Engineer: The target is the [NiFe]-hydrogenase assembly chaperone HybE from Pseudomonadota, possibly just one domain of it. The binder is a nanobody of 126 residues, numbered here straight along the chain.

Target sequence: MSDKAPTSWQFDPASALMQRCSAMSEGLPVNPALTAEVCWCVKERGDWLAGGIAPGFVRIFLLPGGGELWGDIPLGQQRYLALGSMDWRFVAAHDSELGDYQYVDLVQPISQVLGMAAARLLVGDARLALGLGAPVAVVGDEPRQPVSRRGFLRALSGRR

Starting binder sequence: QVQLVESGGGLVQAGGSLRLSCAASGNILSIYTMGWYRQTPGSQRELVATIRLSKVLKAGNTNYVDSVKGRFTISGDNAKNTVYLQMSSLKPEDTAVYYCNLRFNLPGMRGDNEYWGQGTQVTVSS

Predicted structure:
């Protein structure tokens, strides 16, 4: 358990997170077809959500920004966070340079991921399932909405 | 939005075979589970078979209810977002409406986006 209050990120933490992905993979089984990449990072209700790939994982990250999504839990503990009309199981963790963070593993075991293109699809699907809207994926065509997949991803069971 | 179109139902004598198909269309995530359920009047839908399909992971898992093991085989075609149920050695007890189901079930989340087909009748005569 961390002895310190969580660091609150005032600015986009994507570069800092990118720098830590390889170290976070140490001690984990690795997939040699995967390399470190932060696919997206957005501020949501005052905290930061990011999708990232590394040799050891394909993950969603939550980093504190002083907002309403972040909630302290003891290191290694889990909690569910409602995003995109679904509940997501976040695990609390700590990094010596990022501070406290929480994460969701999108695949286990990592050896099942076919490669970087597959990992990017999974992280992109997760962004849409979280209800964060579509990222800017195509140069020259950037309508924020109505090209959102929110309706598609938010079709709940029993919505008949 | 996801739409499911079933085909392949019909009338068959006991001991015969049928092959059901279900094609999914619309905005399909990279990992999903498809399957078949069946229902008789006055009963709840019961699971028959499922298969996990993925464009991003190595081959997926299948699961069967005990009463159909060895007689039914579920298979999938990831490129067509289509699943098949090969039904052999059919019994009158297999008579039911068979429904196709698709669920998005990303690891680490609770709850599902679930879709159902309209159903296809299978009737097995003595």
């Amino acid at each position: 358990m961390s002895d310190k209050a969580p660091t609150s990120w005032q600015f986009d933490p994507a570069s800092a997170l990118m720098q830590r992905c390889s170290a976070m993979s140490e001690g984990l089984p690795v997939n040699p077809a995967l390399t470190a990449e932060v696919c997206w990072c957005v501020k949501e209700r005052g905290d930061w959500l990011a999708g990232g790939i590394a040799p050891g994982f394909v993950r969603i990250f939550l980093l504190p920004g002083g907002g309403e999504l972040w909630g302290d839990i003891p290191l290694g503990q889990q909690r569910y966070l409602a995003l995109g009309s679904m509940d997501w199981r976040f695990v609390a963790a700590h990094d010596s340079e990022l501070g406290d963070y929480q994460y969701v593993d999108l695949v286990q075991p990592i050896s099942q991921v076919l490669g970087m293109a597959a990992a990017r699809l999974l992280v992109g699907d997760a962004r849409l399932a979280l209800g964060l809207g579509a990222p800017v994926a195509v140069v020259g065509d950037e309508p924020r909405q109505p090209v959102s997949r929110r309706g598609f991803l938010r079709a709940l069971s029993g919505r008949r | 939005q996801v739409q499911l179109v079933e085909s392949g139902g019909g009338l068959v004598q006991a001991g015969g075979s049928l092959r059901l198909s279900c094609a999914a269309s619309g905005n399909i995530l990279s990992i999903y589970t498809m399957g078949w359920y069946r229902q008789t009047p006055g009963s709840q839908r019961e699971l028959v078979a499922t298969i996990r399909l993925s464009k991003v992971l190595k081959a997926g898992n299948t699961n069967y209810v005990d009463s159909v093991k060895g007689r039914f085989t579920i298979s999938g075609d990831n490129a067509k977002n289509t699943v098949y149920l090969q039904m052999s050695s059919l019994k009158p007890e297999d008579t039911a409406v068979y429904y196709c189901n698709l669920r998005f079930n990303l690891p680490g989340m609770r709850g599902d986006n679930e879709y159902w087909g309209q159903g296809t009748q299978v009737t097995v005569s003595s």

Where does the binder sit?

Analyst: On a mixed surface. The target's helices offer Leu121, Leu122, Asp125 and Ala126, mostly to CDR1. The stretch from Gln112 to Leu114 faces CDR2, and the strand from Met86 to Arg89 faces CDR3. So there are greasy patches with charges between them. Every structure and ranking discussed here comes from computer models; no experiment has checked any of it.

Engineer: Take L29F + L57I. In the parent sequence, Leu29 in CDR1 packs on the target's Asp125, and Leu57 in CDR2 packs on Val107, Gln112 and Val113. How does the candidate do?

Analyst: It is a better predicted binder, so both edits carry forward. Phe29 keeps Asp125 and adds Ala129. Ile57 keeps Gln112 and Val113 but gives up Val107, and the binder's Lys58 loses a hydrogen bond to the backbone of Ser111. The larger aromatic ring may cover more of the helix, but the two edits share the credit.

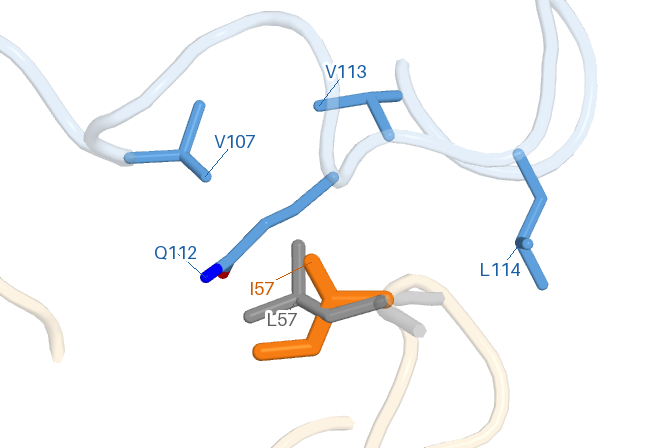
L57I, with the old side chain in gray, the new one in orange and the target's Val107, Gln112, Val113 and Leu114 in blue. Only one of the repeated predictions is pictured each time, with dashes for its possible hydrogen bonds; the description keeps to bonds found in a majority of the models.

Engineer: Next is S30N, also in CDR1. Ser30 hydrogen-bonds to the target's Asp125 through both its backbone and its side chain. What changes?

Analyst: Almost nothing: the candidate scores level with the parent sequence, and the edit is not kept. Asn30 holds both hydrogen bonds and also packs on Asp125. One small polar group is probably doing the work of another.

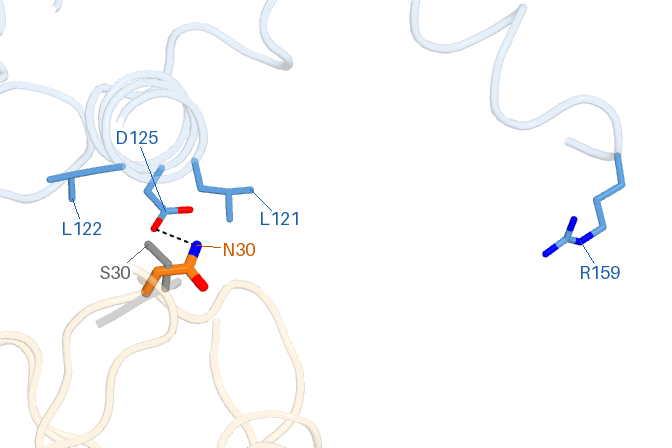
S30N beside the target's Leu121, Leu122 and Asp125.

Engineer: What about F29S? Phe29 packs on the target's Asp125 and Ala129.

Analyst: That candidate scores below the parent sequence, which stays as it was. Ser29 gains a hydrogen bond to Asp125 but no longer packs on Ala129, and the binder's Pro107 loses the target's Val107. The polar bond seems not to repay the lost greasy surface.

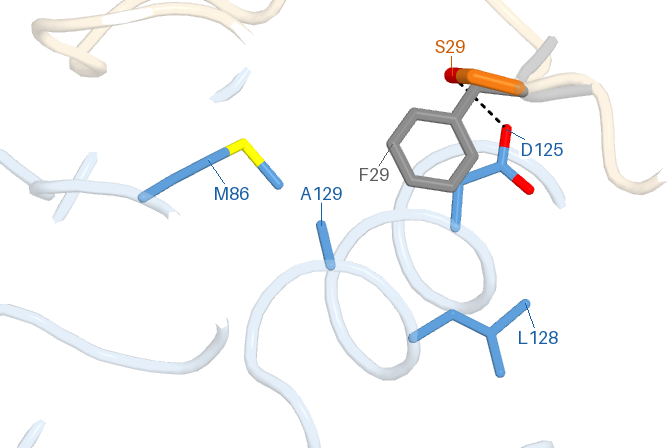
F29S beside the target's Met86, Asp125, Leu128 and Ala129.

Engineer: Now CDR3, with L106K + P107N. The binder's Leu106 packs on the target's Trp88, and Pro107 packs on the target's Leu106 and Val107.

Analyst: This pair makes a poorer predicted binder and is dropped. Lys106 finds no lasting partner on the target. Asn107 hydrogen-bonds to the backbone of Asp105 and still packs on the target's Leu106, but not on Val107. A charged lysine probably suits a greasy patch badly, though the pair cannot be split.

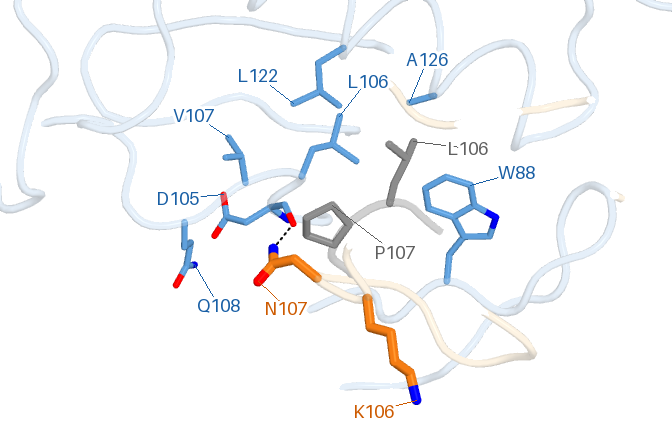
L106K + P107N near the target's Trp88, Asp105, Leu106 and Val107.

Engineer: Consider Y32N + N113H. Tyr32 in CDR1 has no steady contact with the target, and Asn113 in CDR3 only grazes Met86.

Analyst: The candidate scores above the parent sequence, and both edits are carried forward. Asn32 still touches nothing, while His113 packs on Met86. Around them, Phe29 also reaches Met86, Lys55 reaches Leu121, and Val56 swaps Leu121 for Leu122. Some contacts go too, including the binder's Leu106 on Trp88. The histidine ring may offer Met86 a better surface, but the edits were made together.

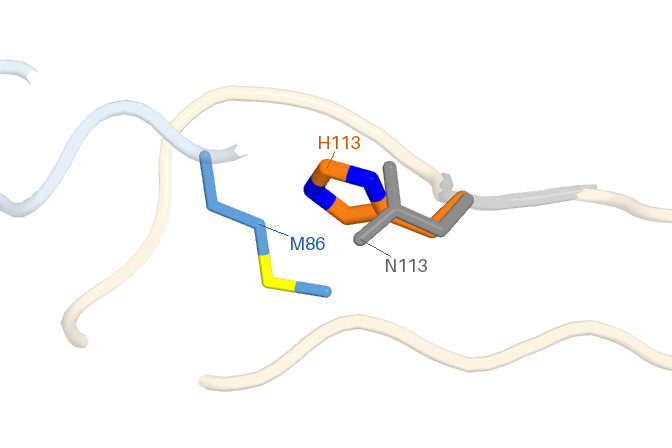
N113H beside the target's Met86, with the old binder laid onto the new pose.

Engineer: Does position 29 accept a bigger ring? In F29W, the phenylalanine being replaced packs on the target's Met86, Leu122, Asp125, Ala126 and Ala129.

Analyst: It appears to, since the two sequences rank about equally; the parent sequence keeps its phenylalanine. Trp29 holds Leu122, Asp125 and Ala126, and trades Met86 and Ala129 for the target's Leu106. Either large aromatic ring seems able to fill this spot.

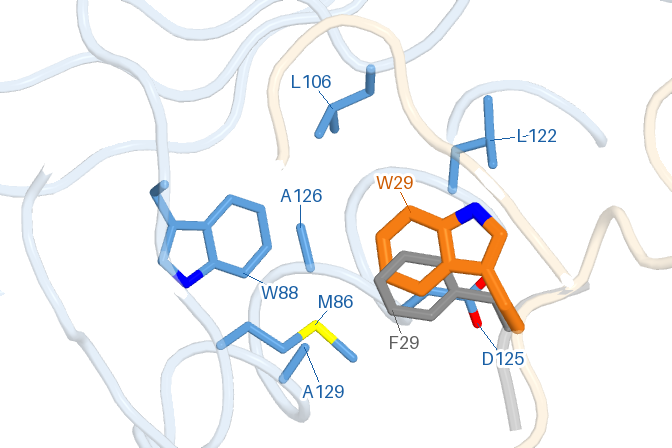
F29W among the target's Met86, Leu106, Leu122, Asp125 and Ala129.

Engineer: And R110H in CDR3? Arg110 packs on the target's Tyr80, forms a salt bridge with Asp87 and pairs with it backbone to backbone.

Analyst: A poorer predicted binder, so arginine stays. His110 packs on Tyr80 and Asp87 and keeps the backbone pairing, but the salt bridge is gone. Phe29 also loses Met86, Leu122 and Ala126. Histidine is mostly uncharged at neutral pH, which may leave Asp87 poorly answered.

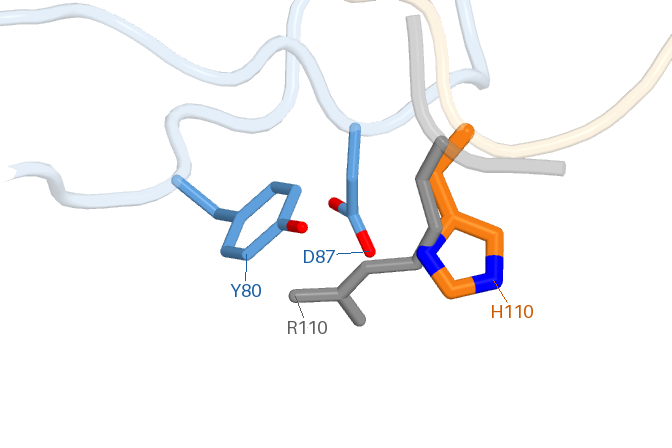
R110H beside the target's Tyr80 and Asp87.

Engineer: Try S30N again, now that the parent sequence carries Asn32 and His113. Ser30 still makes its two hydrogen bonds to Asp125.

Analyst: This time the candidate ranks higher, and Asn30 joins the parent sequence. Its own contacts are the same as before: both hydrogen bonds, plus packing on Asp125. They do not explain why the edit helps here and not earlier; the altered surroundings may matter.

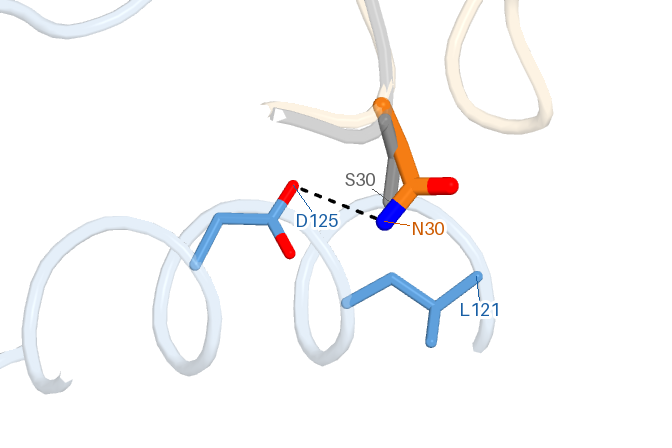
S30N in the newer parent sequence, beside the target's Leu121 and Asp125.

Engineer: I57L puts leucine back at position 57, where isoleucine packs on the target's Gln112.

Analyst: The candidate falls far below the parent sequence and is rejected. Oddly, Leu57 touches more, packing on both Gln112 and Val113. But the whole pose shifts, and Phe29 loses Met86, Leu122 and Ala126. The side chain's shape may influence how the binder settles, since its own contacts don't account for the drop.

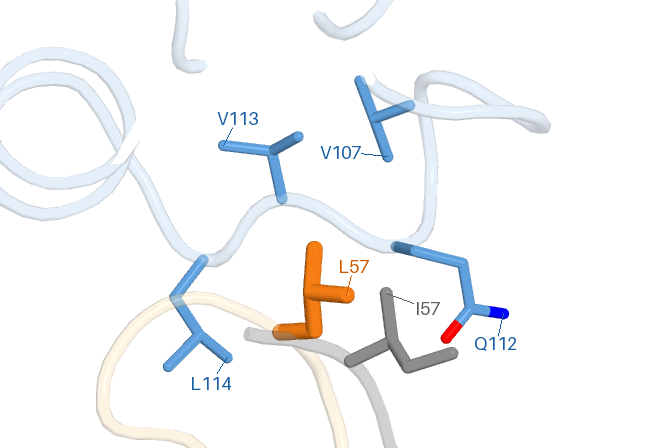
I57L beside the target's Val107, Gln112, Val113 and Leu114.

Engineer: What if its neighbor changes too, as V56I + I57L? Val56 packs on the target's Ala118 and Leu122 and pairs backbone to backbone with Leu114. Ile57 packs on Gln112.

Analyst: Still a poorer predicted binder, and neither edit is kept. Ile56 retains everything valine had and adds Leu121, while Leu57 stays on Gln112. The contacts give no clear reason for the loss.

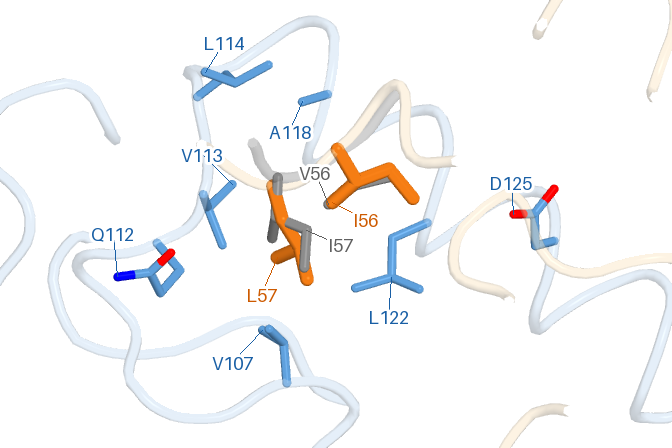
V56I + I57L near the target's Gln112, Leu114, Ala118 and Leu122.

Engineer: Next, N27T + R110Y. Asn27 in CDR1 packs on the target's Leu128. Arg110 packs on Tyr80 and Asp87, with a salt bridge and backbone pairing to Asp87.

Analyst: The pair scores below the parent sequence and goes no further. Thr27 has no steady contact. Tyr110 keeps the packing and the backbone pairing but cannot form the salt bridge. The pose moves as well, costing Phe29 several partners. Losing the positive charge opposite Asp87 is a likely factor, though not an isolated one.

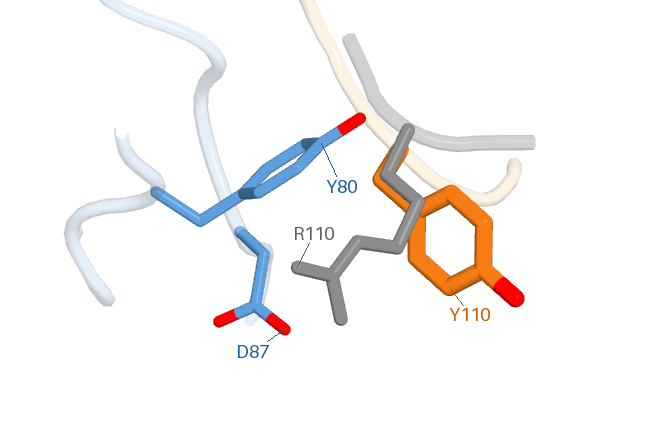
R110Y beside the target's Tyr80 and Asp87.

Engineer: F29H + F104I changes two phenylalanines. Phe29 packs on Met86, Leu122, Asp125, Ala126 and Ala129 of the target; Phe104 in CDR3 packs on Met86.

Analyst: A far poorer predicted binder, so both phenylalanines remain. His29 packs only on Asp125, and Ile104 has no steady contact. Histidine is more polar than phenylalanine, which may suit this greasy surface less, but the damage cannot be divided between the edits.

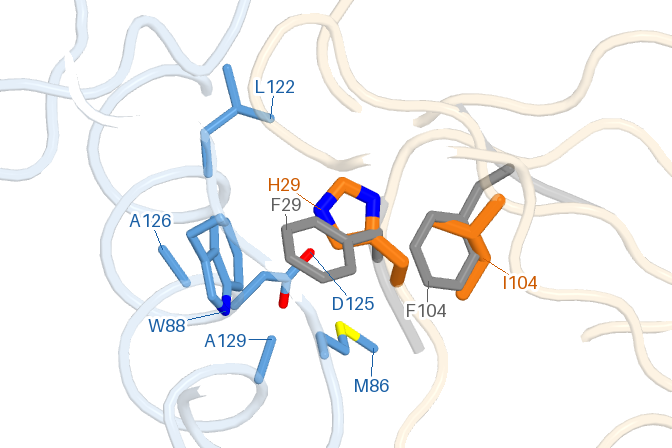
F29H + F104I near the target's Met86, Trp88, Leu122 and Asp125.

Engineer: How about K55T + G108E? Lys55 in CDR2 packs on the target's Leu121, and Gly108 in CDR3 pairs backbone to backbone with Arg89 and Asp105.

Analyst: It ranks far lower, and the parent sequence stands. Thr55 merely brushes Leu114. Glu108 does gain a salt bridge with Arg89, yet the pairing with Asp105 disappears, the pose shifts, and Pro107 loses its contacts with Arg89, Val107 and Gln108. A bulky charged side chain may not fit where glycine sat.

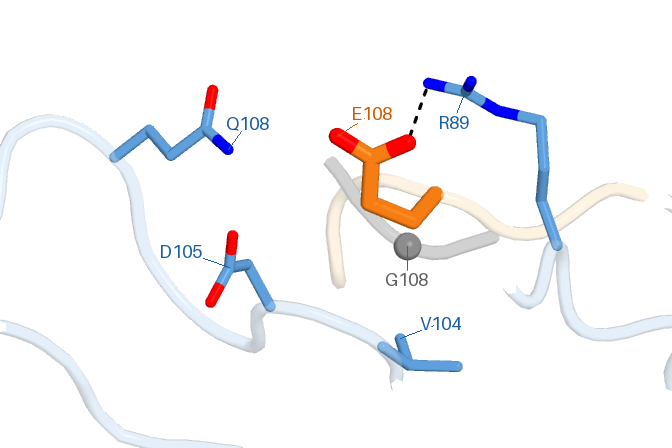
G108E beside the target's Arg89, Val104, Asp105 and Gln108.

Engineer: I28L + V56A: Ile28 in CDR1 only skims the target's Asp125, while Val56 packs on Ala118 and Leu122 and pairs with the backbone of Leu114.

Analyst: The result is a poorer predicted binder, and the edits are left out. Leu28 still skims Asp125, and Ala56 keeps the contacts of valine. Nearby, Phe29 loses Leu122, Asn30 no longer packs on Asp125, and Lys55 leaves Leu121. Alanine's smaller greasy surface may contribute.

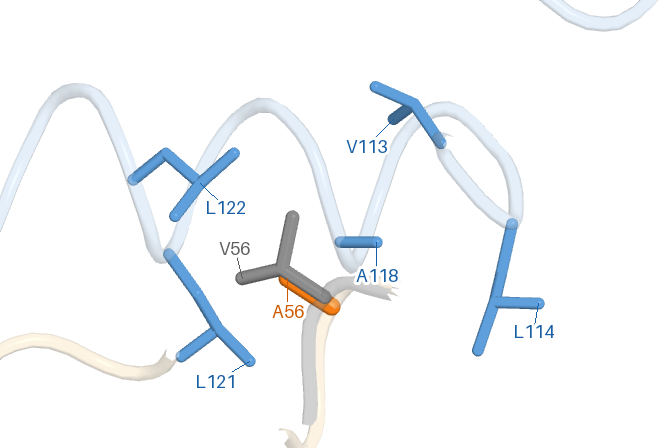
V56A beside the target's Leu114, Ala118, Leu121 and Leu122.

Engineer: With I31V + L106F, Ile31 in CDR1 packs on the target's Leu122, and the binder's Leu106 lightly touches the target's Leu106.

Analyst: This one scores far below the parent sequence, which is unchanged. Phe106 packs on Trp88, Leu106, Leu122, Asp125 and Ala126 of the target, whereas Val31 barely meets Asp125. Phe29 loses Leu122 and Ala126, so the new ring may be crowding the old one.

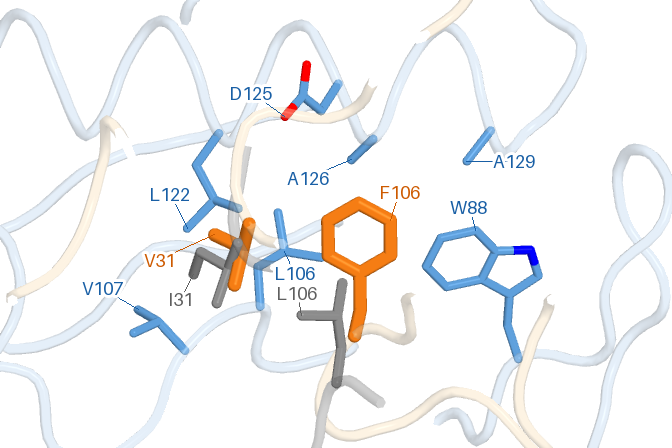
I31V + L106F near the target's Trp88, Leu106, Leu122 and Asp125.

Engineer: F29N, by itself, replaces the ring that packs on Met86, Leu122, Asp125, Ala126 and Ala129.

Analyst: A far poorer predicted binder; phenylalanine is retained. Asn29 packs on Asp125 alone, the pose shifts, and Pro107 loses its backbone hydrogen bond to Arg89. A small polar side chain probably cannot replace the greasy contact.

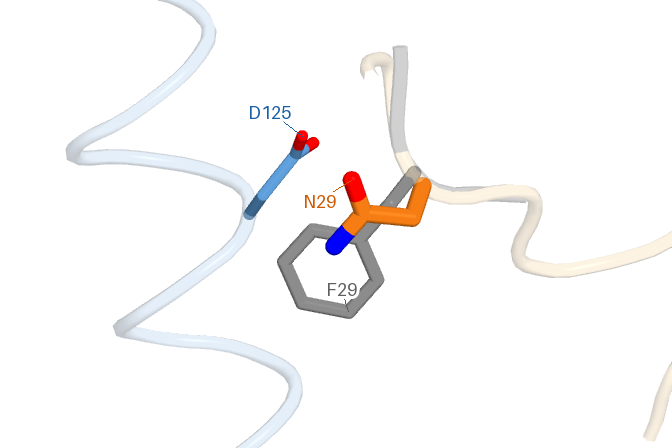
F29N beside the target's Asp125, with the old binder laid onto the new pose.

Engineer: I57K + Y115R brings in two positive charges. Ile57 packs on the target's Gln112, and Tyr115 in CDR3 just grazes Met86.

Analyst: The candidate lands far below the parent sequence and is discarded. Lys57 keeps Gln112 and adds a hydrogen bond to it; Arg115 has no steady contact. Phe29, Ile31 and Lys55 each lose a partner. The added charge may suit this surface poorly, but which edit does more harm is unknown.

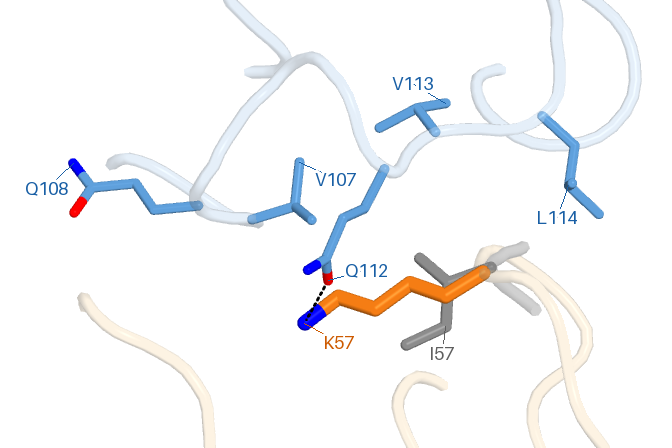
I57K beside the target's Val107, Gln112, Val113 and Leu114.

Engineer: And F29L + H113S? Phe29 has its five partners, and His113 packs on Met86.

Analyst: Again far poorer by prediction, and neither edit is adopted. Leu29 keeps only Asp125 and Ala129, and Ser113 touches nothing steadily. Asn30 also loses its backbone hydrogen bond to Asp125. Both new side chains lack a ring, which may leave Met86 less covered.

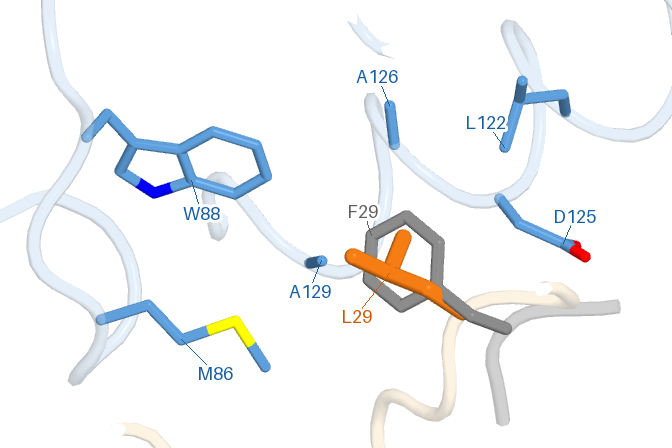
F29L near the target's Met86, Leu122, Asp125, Ala126 and Ala129.

Engineer: So which sequence ends up on top?

Analyst: The one carrying L29F, S30N, Y32N, L57I and N113H. It scores far above the starting sequence, with a confidently modelled interface.

Final binder sequence: QVQLVESGGGLVQAGGSLRLSCAASGNIFNINTMGWYRQTPGSQRELVATIRLSKVIKAGNTNYVDSVKGRFTISGDNAKNTVYLQMSSLKPEDTAVYYCNLRFNLPGMRGDHEYWGQGTQVTVSS

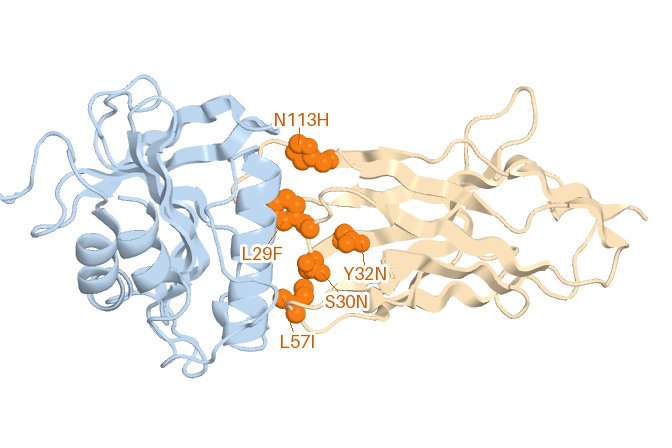
The whole final complex, with the target in pale blue, the binder in pale orange and the side chains that differ from the start as orange spheres.

Engineer: What does this target want from a binder?

Analyst: The predictions favor a large aromatic side chain at position 29, over Met86 and the helix from Leu122 to Ala129. Phenylalanine and tryptophan rank alike; serine and asparagine, each tested alone, do worse. Position 30 wants a small polar residue bonded to Asp125, with asparagine ahead only in the later parent sequence. Position 110 wants arginine to answer Asp87.

At 57, isoleucine is favored over leucine, though contacts don't show why. Histidine at 113, valine at 56, glycine at 108 and the Leu106-Pro107 pair look worth keeping, but their evidence comes from paired edits.

Avoid small polar residues at 29 and the loss of charge at 110. Be wary of new charges at 57, 106 and 108. And don't simply chase extra contacts: Phe106 and Glu108 both gain some, yet their candidates rank far lower.